The target was a bacterial YCII-related domain-containing protein.

Target sequence: MLVICYSAKAQESKETKKLQFVYTLKLIPRLLDDKNWAQSDNEAVSAHFKQLKTYLSEGKLVMAGRTLNSDESQFGIVVLEVNSEAEARTIMENDAAVKAGIMTAQLLPFYTALIRKTE

Starting nanobody sequence: QVQLQESGGGLVQAGGSLRLSCAVSGSTDGLIDLDWYRQAPGKQRELVASLTVTGSTKYADSVKGRFTITRDNAKNTVYLQMNSLKPEDTAVYYCHAKEYDWWNPAKDNHYWGQGTQVTVSS

All structures and binding effects described here were computed, not measured.

The first round paired Y100→R with D101→E in the binder's CDR3, and as a result predicted affinity was gained. Y100 had rested against target L68, whereas arginine formed a salt bridge with target D34. D101 had made a backbone hydrogen bond to target R66, whereas the longer glutamate lay against target F49. Nearby, binder W103 gained a hydrogen bond to target Q74 but left V45, and binder N104 shifted from target W37 toward N42. The new charge pair plausibly helped, though neither substitution was tested alone. Both entered the parent sequence, the best design so far and the basis for the next round.

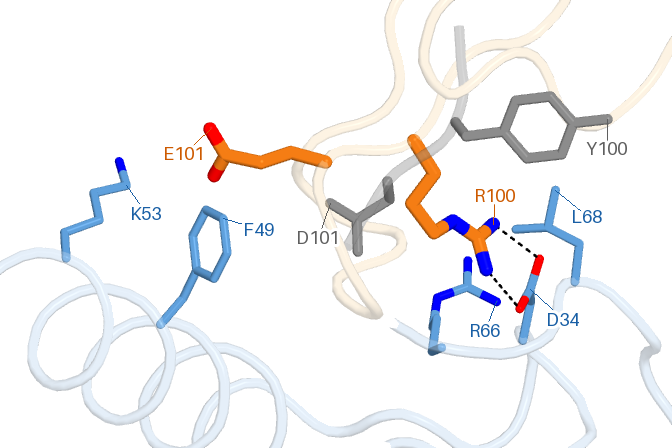
Y100→R and D101→E near target D34, F49, K53, R66 and L68, with old side chains in gray, new ones in orange and target residues in blue. Each close-up shows one of several predicted models, with close polar atoms joined by dashes; the text follows the consensus of the predictions, so the two can differ.

For the D33→I variant, in CDR1, the predicted affinity improved. Neither residue made steady contact with the target, so the contacts did not explain the gain. Replacing a charge with a branched hydrophobic group may have helped the binder's own loops settle. I33 was carried forward.

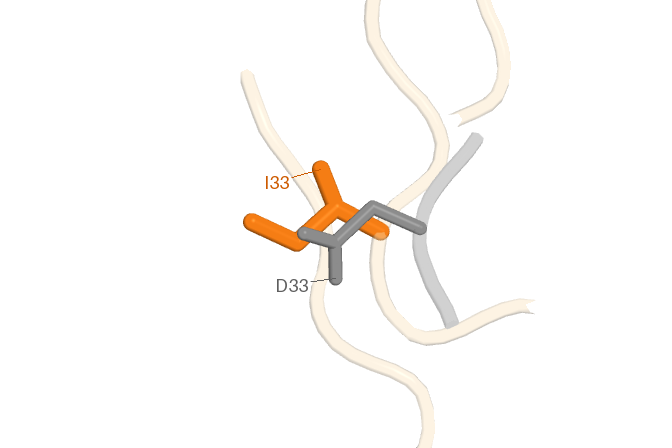
D33→I, with no target residue close enough to be drawn.

Following N104→G in CDR3, the target was predicted to be bound far more weakly than by the parent sequence. Asparagine had hydrogen-bonded to both the side chain and backbone of target N42 and packed against N42 and V45. Glycine only grazed target D34 and W37, and several contacts elsewhere fell away. Losing the amide and loosening the loop probably outweighed a new salt bridge between binder D29 and target K53. N104 stayed.

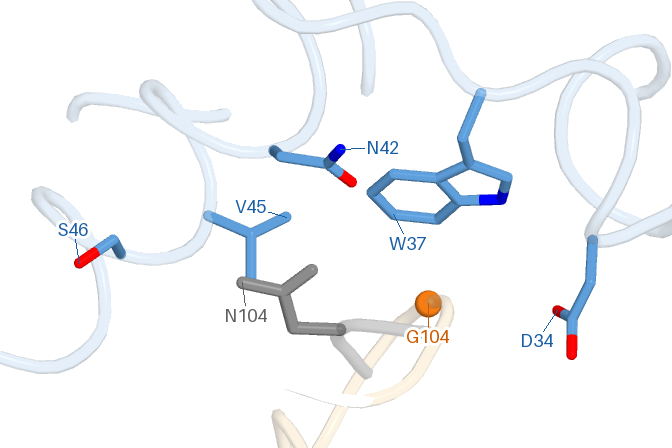
N104→G beside target D34, W37, N42, V45 and S46.

Under E101→S, the binder's computed affinity moved sharply downward. Glutamate had leaned on target F49, which serine may have been too short to reach, but the variant could not be placed reliably on the target. E101 was retained.

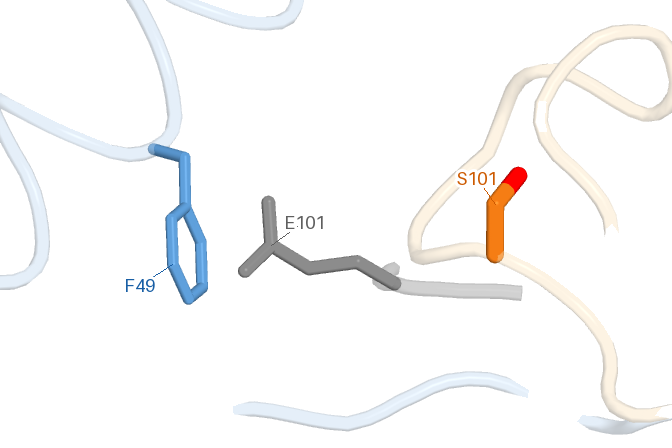
E101→S beside target F49.

As a result of T54→S in CDR2 and P105→F in CDR3, much predicted affinity was lost. T54 had contacted target N69, and P105 had sat against target D34 and W37. No dependable binding geometry emerged for the variant. Exchanging a rigid proline for a bulky aromatic residue could have distorted the loop, although the loss of threonine's methyl group may also have mattered. Neither substitution was kept.

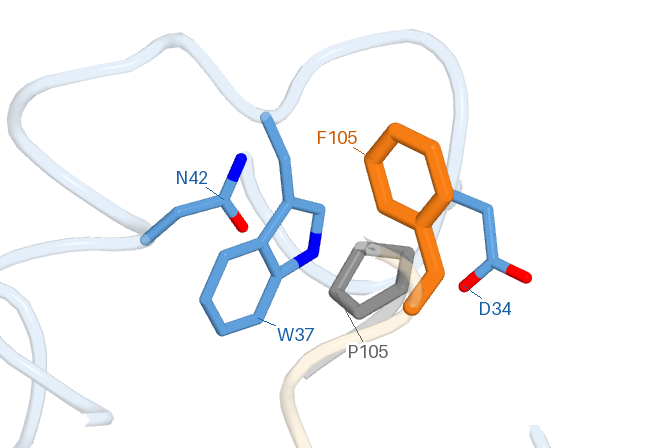
P105→F near target D34, W37 and N42.

For the variant combining V53→W in CDR2 with A106→L in CDR3, modelled affinity declined steeply. Each larger side chain kept its predecessor's partner, target L68 and N42 respectively, while binder N104 lost its hydrogen bond to the N42 backbone. The added bulk found no new partner and may have crowded the interface at either site. Both were dropped.

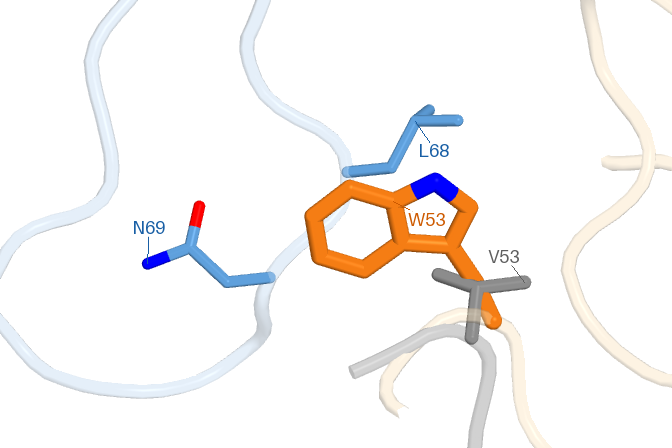
V53→W beside target L68 and N69.

Following W103→S in CDR3, binding was expected to be far weaker than with the parent sequence. Tryptophan had nestled among target L25, L27, R66, Q74, F75, G76 and M103 and hydrogen-bonded to Q74. The variant's position on the target was uncertain, but a small polar serine would presumably have left this largely nonpolar pocket unfilled. W103 remained.

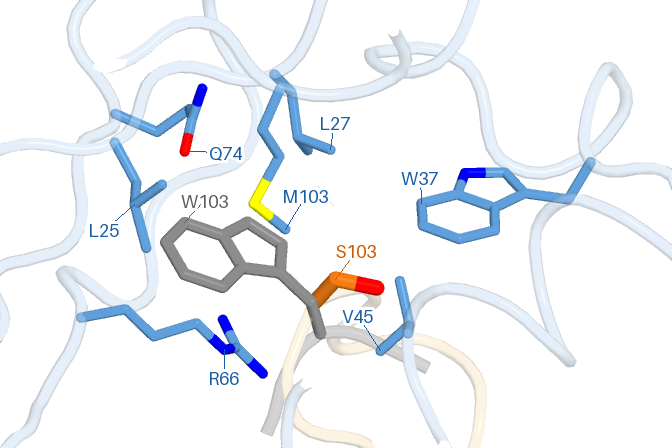
W103→S among target L25, L27, W37, V45, R66, Q74 and M103.

Under W103→R, predicted affinity moved far downward, again without a trustworthy model of the complex. Arginine offered length without the indole's broad nonpolar face, and its charge would likely have been unwelcome among the target's leucines and beside R66. The parent sequence was unchanged.

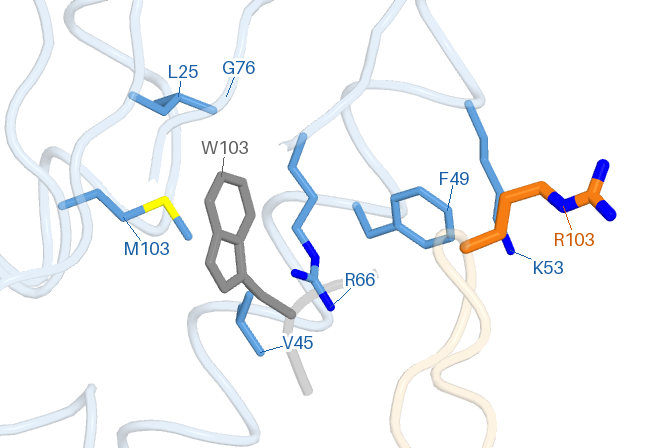
W103→R, laid onto the earlier design's pose, with target L25, V45, F49, K53, R66, G76 and M103.

The next round tried R100→W, and a great deal of computed affinity was lost. Tryptophan could not reproduce the salt bridge with target D34, and the variant found no convincing placement. This suggested that the charge mattered, though the starting design had docked with tyrosine here, so tryptophan's size may have contributed. R100 was kept.

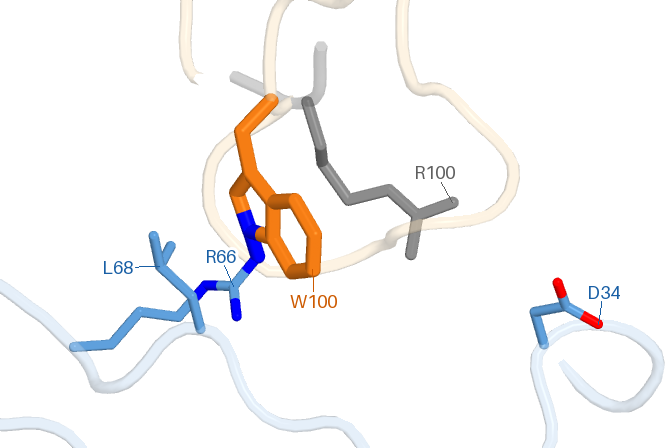
R100→W near target D34, R66 and L68.

For the variant carrying L31→H in CDR1 and W102→F in CDR3, predicted affinity declined greatly. Histidine packed against target L68, which leucine had only brushed. Phenylalanine preserved tryptophan's packing with target H48, F49, G65 and R66 and its backbone hydrogen bond to R66, but gave up L52, A64 and the hydrogen bond to H48. Binder W103 switched its hydrogen bond from target Q74 to H48. The smaller ring, lacking an NH donor, was the likelier cause, but this round did not isolate it. Both were discarded.

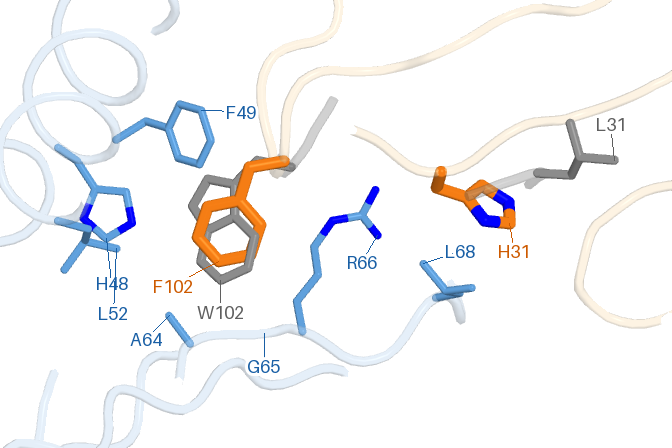
W102→F and L31→H with target H48, F49, L52, A64, G65, R66 and L68.

Following P105→I, the target was modelled as much less tightly bound than by the parent sequence. Isoleucine kept proline's contact with target D34 but not W37, and neighbouring binder N104 lost its packing against target N42 and V45 and its bond to the N42 backbone. Proline's ring probably held this stretch of loop in shape, and it stayed.

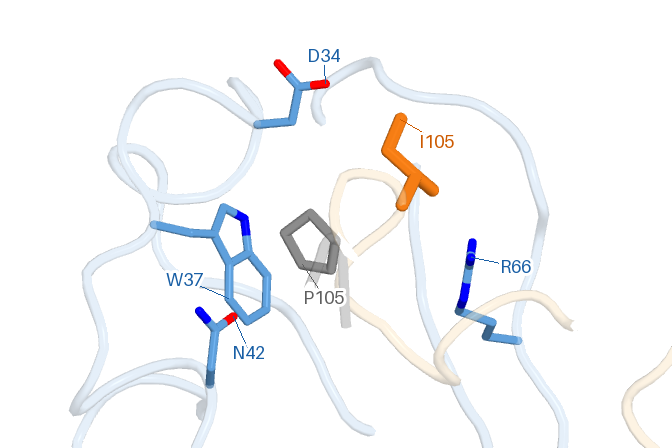
P105→I near target D34, W37, N42 and R66.

Under T54→S together with W103→V, expected affinity fell a long way. Threonine had touched target N69 and tryptophan had filled the pocket around target L27 and F75, but their replacements could not be located with confidence. The other substitutions at 103 pointed to the missing indole, although T54→S was never assessed alone. Neither was adopted.

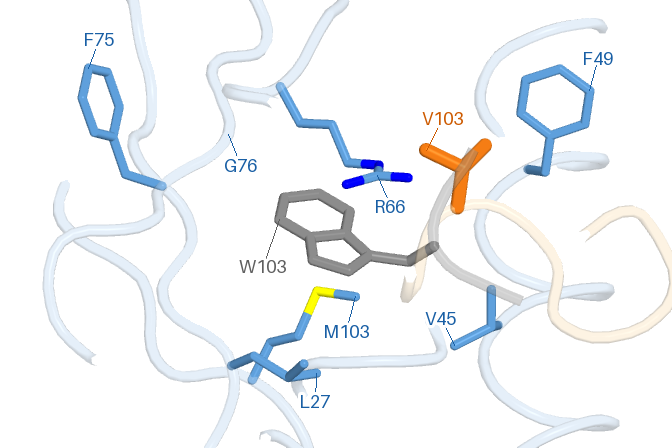
W103→V among target L27, V45, F49, R66, F75, G76 and M103.

As a result of K107→E in CDR3, predicted affinity was neither appreciably gained nor lost. Lysine had skimmed target S46, whereas glutamate hydrogen-bonded to it, and binder R100 added a backbone hydrogen bond to target R66. These bonds may have done little more than replace bonds to water. The parent sequence kept K107.

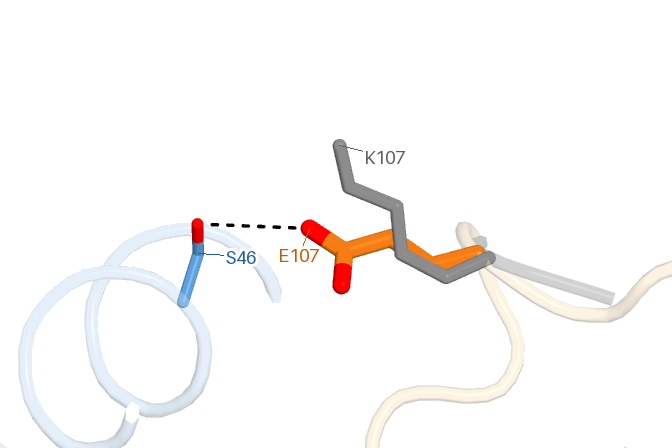
K107→E beside target S46.

For the A106→Y variant, computed affinity declined sharply. Tyrosine retained alanine's contact with target N42 and added a hydrogen bond to the backbone of target W37, but the bonds from binder N104 to N42 and from binder W103 to target Q74 disappeared. Like the earlier pair containing A106→L, this was consistent with bulk at 106 disturbing its neighbours. Alanine remained.

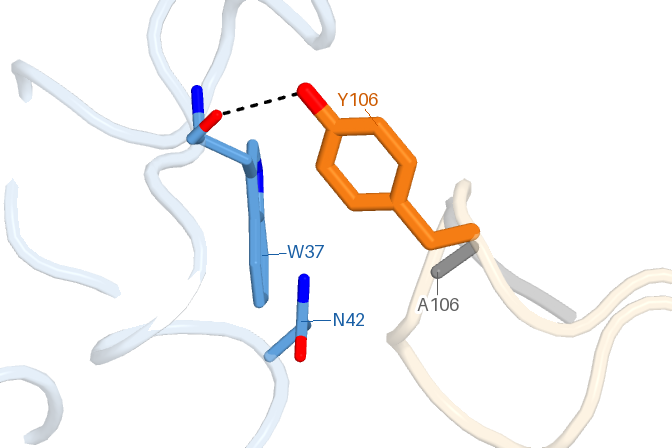
A106→Y beside target W37 and N42.

Following D29→N in CDR1, the target was predicted to be bound better than by the parent sequence. Both residues only grazed target L68, so their contacts did not reveal why removing the charge helped. The substitution was kept.

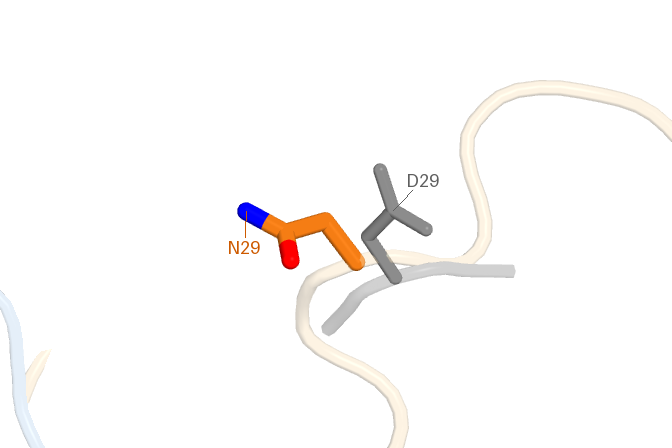
D29→N, with no target residue near enough to be shown.

The best design combined D29→N, D33→I, Y100→R and D101→E. It was predicted to bind far better than the starting nanobody, with moderate confidence in the modelled interface.

Final sequence: QVQLQESGGGLVQAGGSLRLSCAVSGSTNGLIILDWYRQAPGKQRELVASLTVTGSTKYADSVKGRFTITRDNAKNTVYLQMNSLKPEDTAVYYCHAKEREWWNPAKDNHYWGQGTQVTVSS

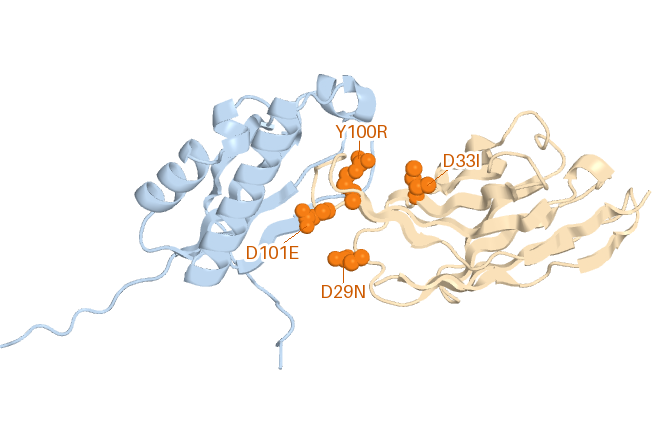
The final complex, with the target in pale blue, the binder in pale orange and side chains that differ from the start as orange spheres.

Overall, the predictions favored a CDR3 built around two tryptophans: W102 packed between the target's H48–L52 helical segment and A64–R66 strand while bonding to H48 and R66, and W103 filled the pocket lined by target L27, F75, G76 and M103. Around them, the preferred binder residues were arginine at 100 for target D34, glutamate at 101 against F49, asparagine at 104 bonding to N42 and S46, proline at 105 against D34 and W37, and a small alanine at 106 beside N42. Binder I32, V53 and T54 supplied compact contacts with target L68 and N69, and neutral residues were favored over aspartate at binder positions 29 and 33. The predictions argued against replacing W103, shortening E101, removing the N104 amide or giving up P105 and, less conclusively, against shrinking W102. They also disfavored bulk at 106, even when it brought a new hydrogen bond.